Designing a minibinder for a bacterial addiction module antitoxin

Target sequence: MKPYFTEHFKRQLKKLQKKFPHIREDLLIKINHVDLSHEVHIGESVYKIRIKSRDMQKGSSGGFRSYLLLYRLKDLLVPLTIYAKNQKETISEEDLQNHVCETIGELLELFQH

Starting binder: QKLKLSRSQQNFERAFDRAFDEIRARRSSSSSSSDSDSNEEIEELLTKLFDNFRAALEAAAHGKGKRLSTDFLVQMLEQAEELRELVQ

Predicted starting complex, target first:
Amino acid sequence: MKPYFTEHFKRQLKKLQKKFPHIREDLLIKINHVDLSHEVHIGESVYKIRIKSRDMQKGSSGGFRSYLLLYRLKDLLVPLTIYAKNQKETISEEDLQNHVCETIGELLELFQH
Amino acid sequence: QKLKLSRSQQNFERAFDRAFDEIRARRSSSSSSSDSDSNEEIEELLTKLFDNFRAALEAAAHGKGKRLSTDFLVQMLEQAEELRELVQ
Repeated sequence: MKPYFTEHFKRQLKKLQKKFPHIREDLLIKINHVDLSHEVHIGESVYKIRIKSRDMQKGSSGGFRSYLLLYRLKDLLVPLTIYAKNQKETISEEDLQNHVCETIGELLELFQH
Repeated sequence: QKLKLSRSQQNFERAFDRAFDEIRARRSSSSSSSDSDSNEEIEELLTKLFDNFRAALEAAAHGKGKRLSTDFLVQMLEQAEELRELVQ
């Protein structure tokens, strides 16, 4: 299973990197060791994961949360969004749908060629 | 967790199914796919289908349309890729 990073996700990552300089490395460590059978899933294609942060203090507000799309036809793991737990408790269904639609739209453009 | 399929989602499912049937029928009846008018008609069909799907994604992303099931959107993306590969 290969990670694929959309421009939509890269923009989110850049914004967080200003506050959390090691976020890119923290994300890659998690993705390279993820076992989706042990993660919380939402429907058949989306998984919610927790990412440890070396830039945050230990405690109940630590780390990042990310939603991943599993695109089985191409064996791709596509991050939809990432947020810092100390900045927001969770994301709304509306926000998640926005991330899904933006991501699917970008993948659709990729496949038209 | 109860997701409702909208009339537009049902319409997309039917439109994709029709496109698959049309392309398979054209390939089955032809020993080669070198007819440029037929290939152009297929490309127009796919362009319109994908533009309509893209417009629905844009509307749903901004809360202006009905919510779309993530599993449905993944299924439609898979079908779009399969249609493009079938044409190539």

All structures and binding effects here are computed, not measured, and may be mistaken.

1. What does F50→L/A61→G/E85→D do to the starting binder? Prediction: it binds better. In the binder's second helix, L50 keeps phenylalanine's contact with target Q112, and G61 gains a backbone hydrogen bond to target N98, perhaps because glycine allows a closer approach. In the third helix, D85 loses a faint contact, while R84 gains a hydrogen bond to target Q112. No swap can be credited alone. This candidate becomes the parent sequence.

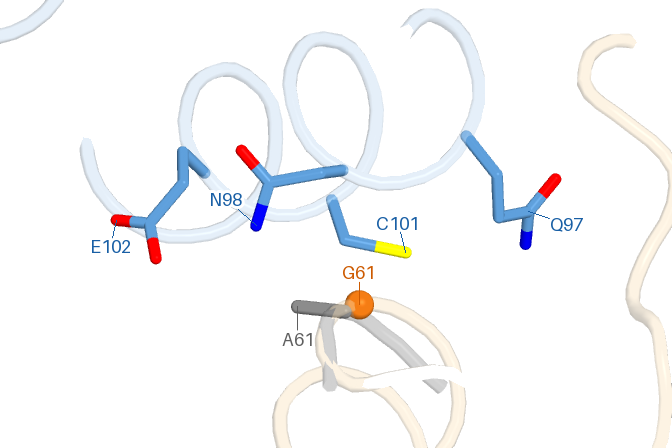
A61→G near target N98 and C101, with the old side chain gray, the new one orange and target residues blue. Dashes in these pictures mark polar contacts in a single prediction; the text counts only contacts that most of the models share.

2. How does R54→L/L73→R/A80→L fare? Prediction: the modelled interaction gets much weaker. No reliable binding arrangement emerges. All three positions only graze the target in the parent sequence, but binder L73 faces target V100, C101 and I104, a largely nonpolar patch that probably tolerates arginine's charge poorly.

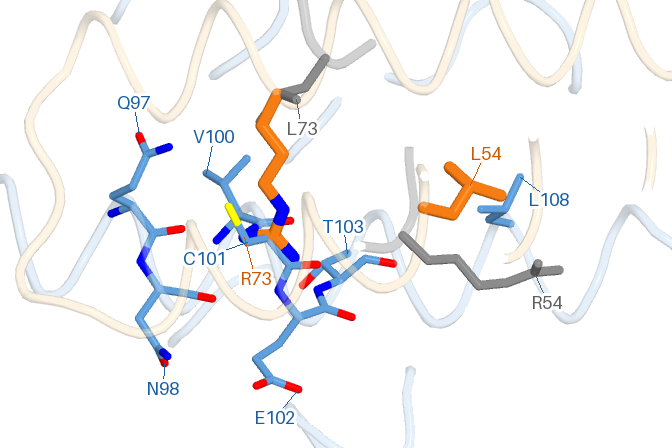
R54→L and L73→R laid onto the parent's pose, near target V100, C101 and L108.

3. What follows from D71→Q/E81→Q/E82→T in the third helix? Prediction: the candidate binds worse. Q71 removes a like-charge pairing with target E44 but loses the hydrogen bond to target S45. Neutral Q81 still hydrogen-bonds to target Y71 but gives up the salt bridge to target K74, a plausible cost. T82 merely brushes the target, and the binder shifts.

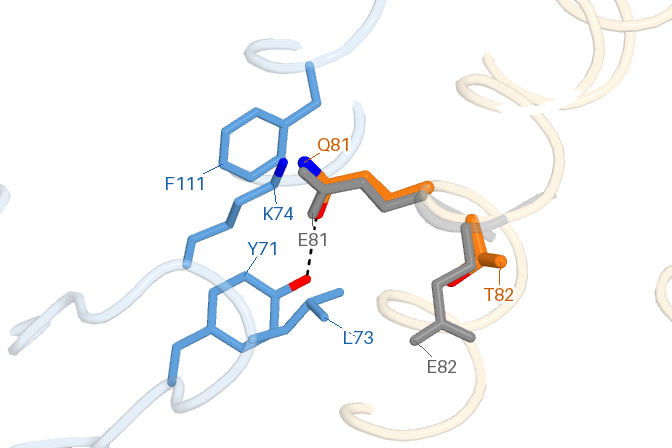
E81→Q and E82→T beside target Y71, L73, K74 and F111.

4. What about V74→I/A80→G/E81→N in the same helix? Prediction: the interaction weakens sharply. I74 rests against target L69 and Y71 as valine did. The shorter, neutral N81 keeps the hydrogen bond to target Y71 but loses target L73, K74 and F111. G80 loses its light contacts and may also loosen the helix.

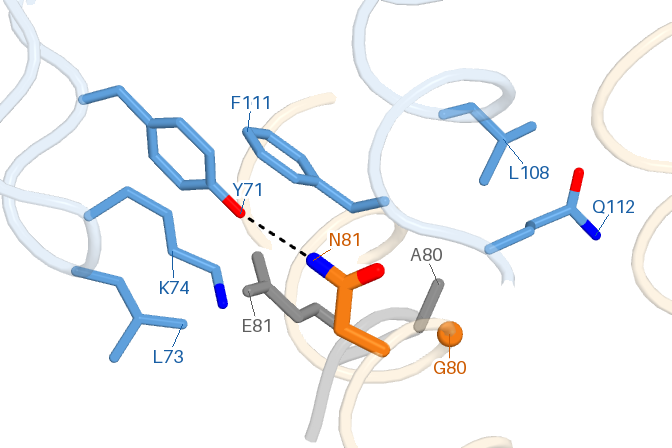
E81→N and A80→G with target Y71, K74, F111 and Q112.

5. Does L50→I/R54→L/E81→L change binding? Prediction: the candidate binds much worse. I50 and L54 both settle against target L108, but L81 retains only target F111. Leucine can form neither the hydrogen bond nor the salt bridge, and the added nonpolar contact apparently cannot compensate.

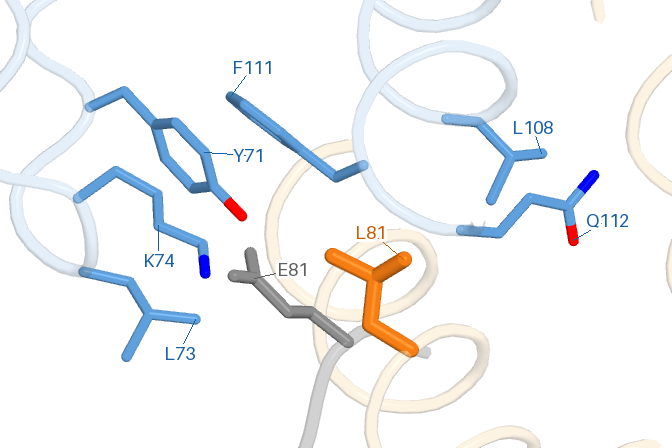
E81→L facing target Y71, K74 and F111.

6. What happens with F53→L/L57→M/L68→Y? Prediction: a far weaker interaction. In the second helix, binder F53 lay against target L108, and L57 against target C101 and I104. Their replacements hold no stable contact and the binder moves, suggesting that shape matters as well as hydrophobicity. In the loop, Y68 preserves the backbone hydrogen bond to target Q97.

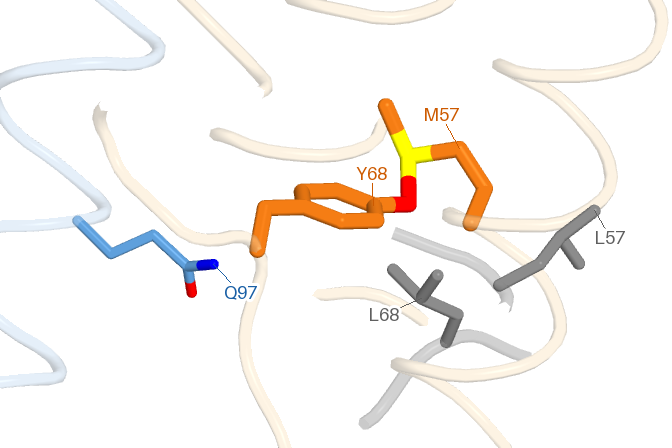
L57→M and L68→Y with target Q97, the old binder laid onto the new pose.

7. How does L50→Q/L77→W/E78→D compare with the parent sequence? Prediction: it binds far worse. Binder L77, in the third helix, nestles among target Y71, I104, L107 and L108. Tryptophan keeps these and adds target L69, but the binder shifts and F53 and L57 lose their partners, possibly because of the ring's bulk. Q50 lets go of target Q112, and the shorter D78 loses target L73.

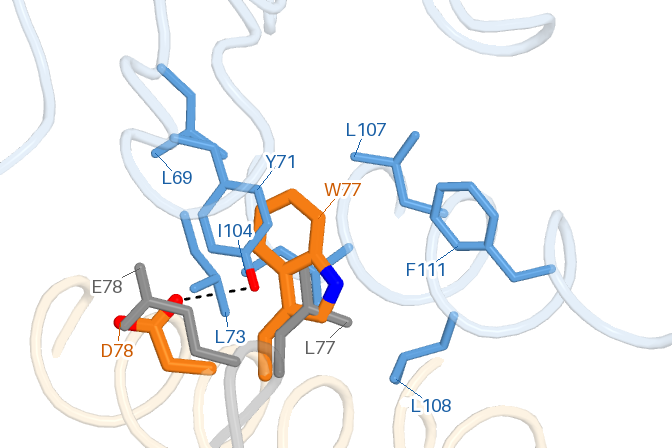
L77→W and E78→D among target Y71, L73, I104 and L108.

8. What is the effect of R54→Y/A60→K/D71→Y? Prediction: the interaction becomes much weaker. The model cannot place this binder reliably, so the cause is unclear. All three swaps bring in large side chains, and A60, near target Q97 and C101, or D71, hydrogen-bonded to target S45, may lack room for them.

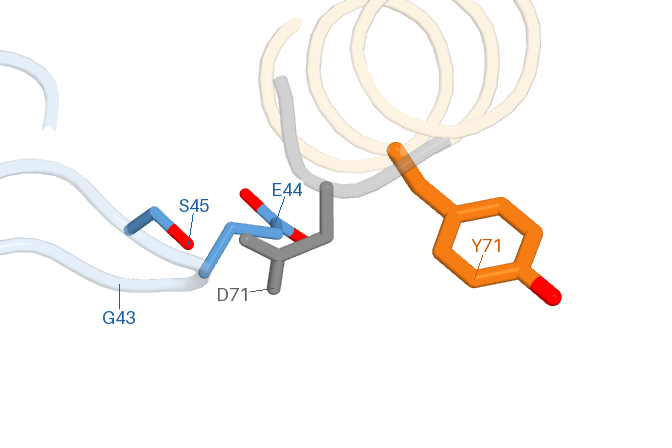
D71→Y beside target G43, E44 and S45.

9. Where does L46→M/F53→R/E78→L lead? Prediction: binding falls steeply. L78 keeps glutamate's contacts with target Y71 and L73. In the second helix, M46 loses a marginal contact and R53 leaves target L108, whose nonpolar surface is probably a poor partner for a charge. The binder shifts, and L57 detaches too.

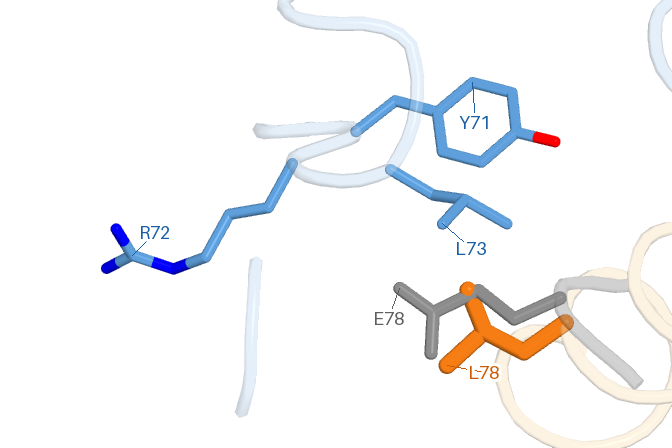
E78→L next to target Y71, R72 and L73.

10. What comes of A60→V/T70→D/L73→R? Prediction: the candidate binds much worse. No dependable complex is found. Binder T70 sat against target V46 and V100, so aspartate there, like arginine at 73, would bring charge to a nonpolar surface. L73→R also appeared in candidate 2, making it a suspect, though it is never tested alone.

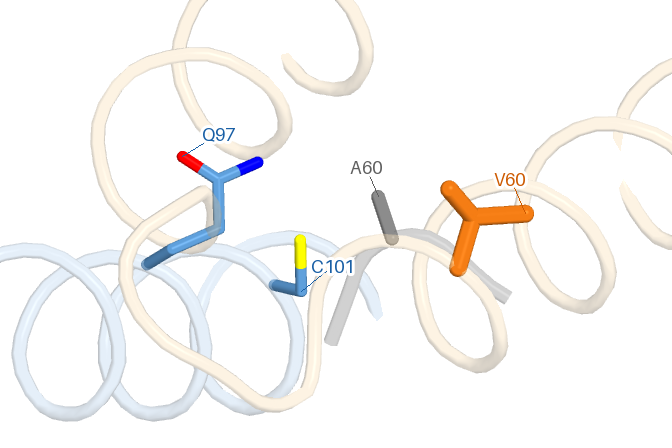
A60→V laid onto the parent's pose, near target Q97 and C101.

11. How does the binder respond to L46→S/F53→W/E81→D? Prediction: the interaction gets far weaker. D81 keeps its charge and its hydrogen bond to target Y71 but no longer forms the salt bridge, suggesting that reach matters. The larger W53 loses target L108, and S46 makes no lasting contact.

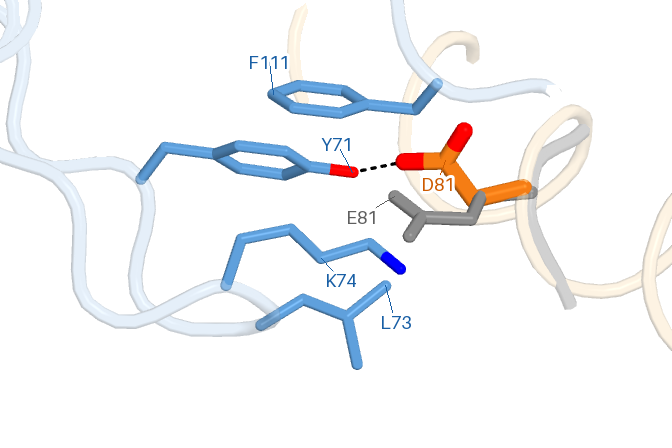
E81→D with target Y71, L73, K74 and F111.

12. What does L57→F/G61→A/R67→D do? Prediction: binding is much poorer. The binder shifts and all three positions disengage. F57 loses target C101 and I104, and A61 loses the backbone hydrogen bond to target N98. The loop's salt bridge to target E93 disappears, and aspartate would be expected to repel that glutamate.

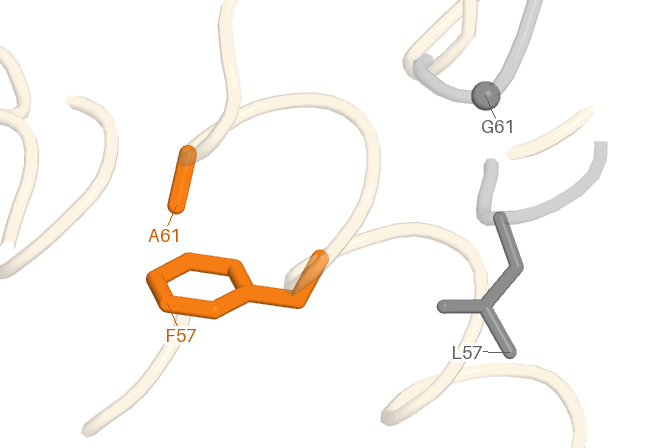
L57→F and G61→A, the old binder laid onto the new pose, with no target residue close enough to draw.

13. What about D71→Q/E78→H/E81→Q? Prediction: the modelled interaction weakens. Q71 again loses target S45, H78 touches target L73 but no longer Y71, and Q81 loses both its hydrogen bond and its salt bridge. The binder shifts as in candidate 3, which points toward their shared glutamine swaps without separating them.

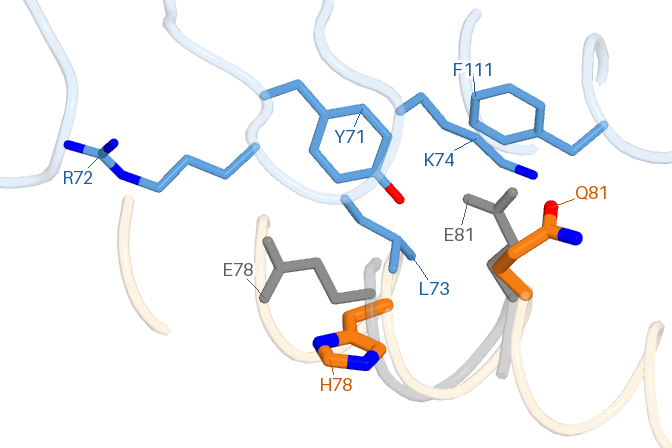
E81→Q and E78→H near target Y71, L73 and K74.

14. How does F53→A/L57→V/E82→T turn out? Prediction: it binds far worse. A53 still touches target L108, V57 keeps target C101 but loses I104, and T82 only skims target L73. The smaller side chains at 53 and 57 probably cover less nonpolar surface. Binder G61 and R84 also lose their hydrogen bonds, despite a new salt bridge from D85 to target K74.

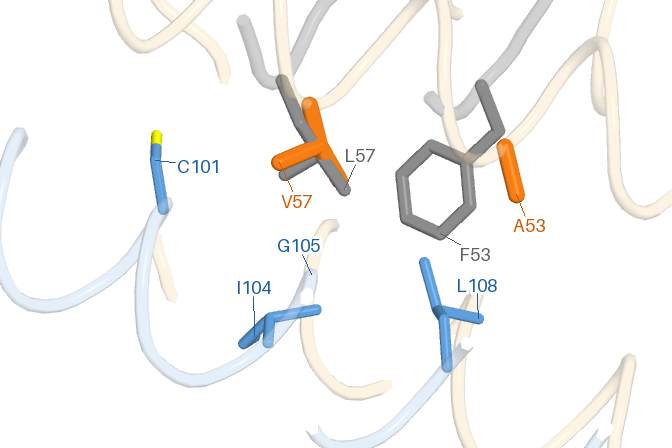
L57→V and F53→A opposite target C101, I104 and L108.

15. What results from A60→V/Q75→R/E78→Q? Prediction: the modelled interaction gets stronger. V60 fits against target Q97 and C101, which alanine only grazed, plausibly filling a small gap. Q78 retains target Y71 and L73, R75 remains without a stable partner, and binder L77 regains contact with target F111. A60→V was also in candidate 10, so its companion swaps probably caused that decline. All three swaps enter the parent sequence.

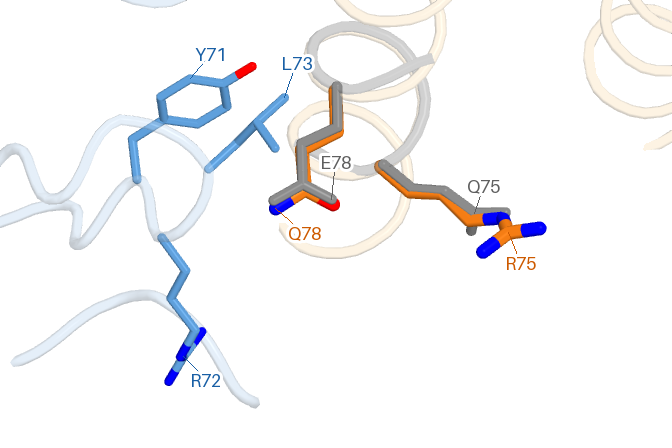
E78→Q and Q75→R near target Y71, R72 and L73.

16. What does H62→R/T70→I/L77→F do to this new parent sequence? Prediction: it binds much worse. I70 trades target V46 and V100 for L96 and Q97, while F77 loses target F111, hinting again that an aromatic ring fits less well than leucine. R62, in the second helix, loses a faint contact with target E102, and neighbouring G61 loses its hydrogen bond.

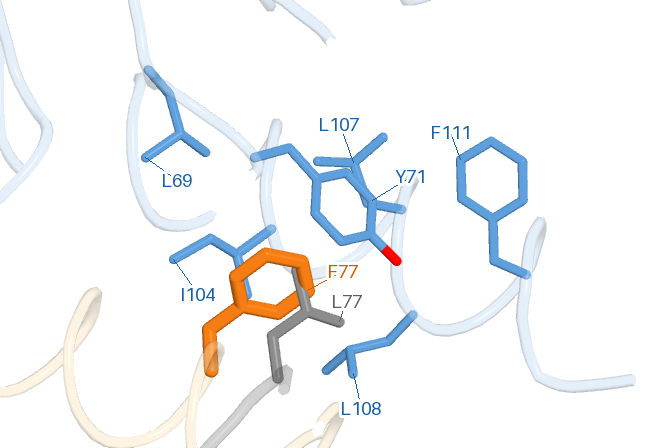
L77→F among target Y71, I104, L107, L108 and F111.

The best design is candidate 15, which carries F50→L/A60→V/G61 from A61→G/Q75→R/E78→Q/E85→D and is predicted to bind far better than the starting binder.

Final binder: QKLKLSRSQQNFERAFDRAFDEIRARRSSSSSSSDSDSNEEIEELLTKLLDNFRAALEAVGHGKGKRLSTDFLVRMLQQAEELRDLVQ

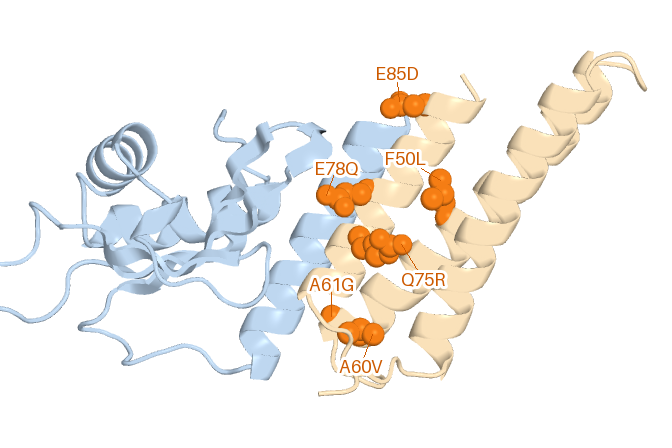
The final complex, with the target pale blue, the binder pale orange and side chains that differ from the start as orange spheres.

The predictions favor a closely fitted nonpolar core, although grouped swaps leave individual roles uncertain. Binder F53, L57 and L77 cover the target's helical face from C101 to F111, V60 meets target Q97 and C101, and T70 and V74 extend the contact to target V46, L69 and Y71. Around this core they favor long charged side chains, with binder E81 reaching target Y71 and K74 and binder R67 reaching target E93. They also favor keeping glycine at binder position 61 and a small hydrogen-bonding residue such as aspartate at 71. They argue against charges at binder positions 53, 70 and 73, aromatic rings at 57 and 77, resizing F53 or L57, and shortening or neutralizing E81.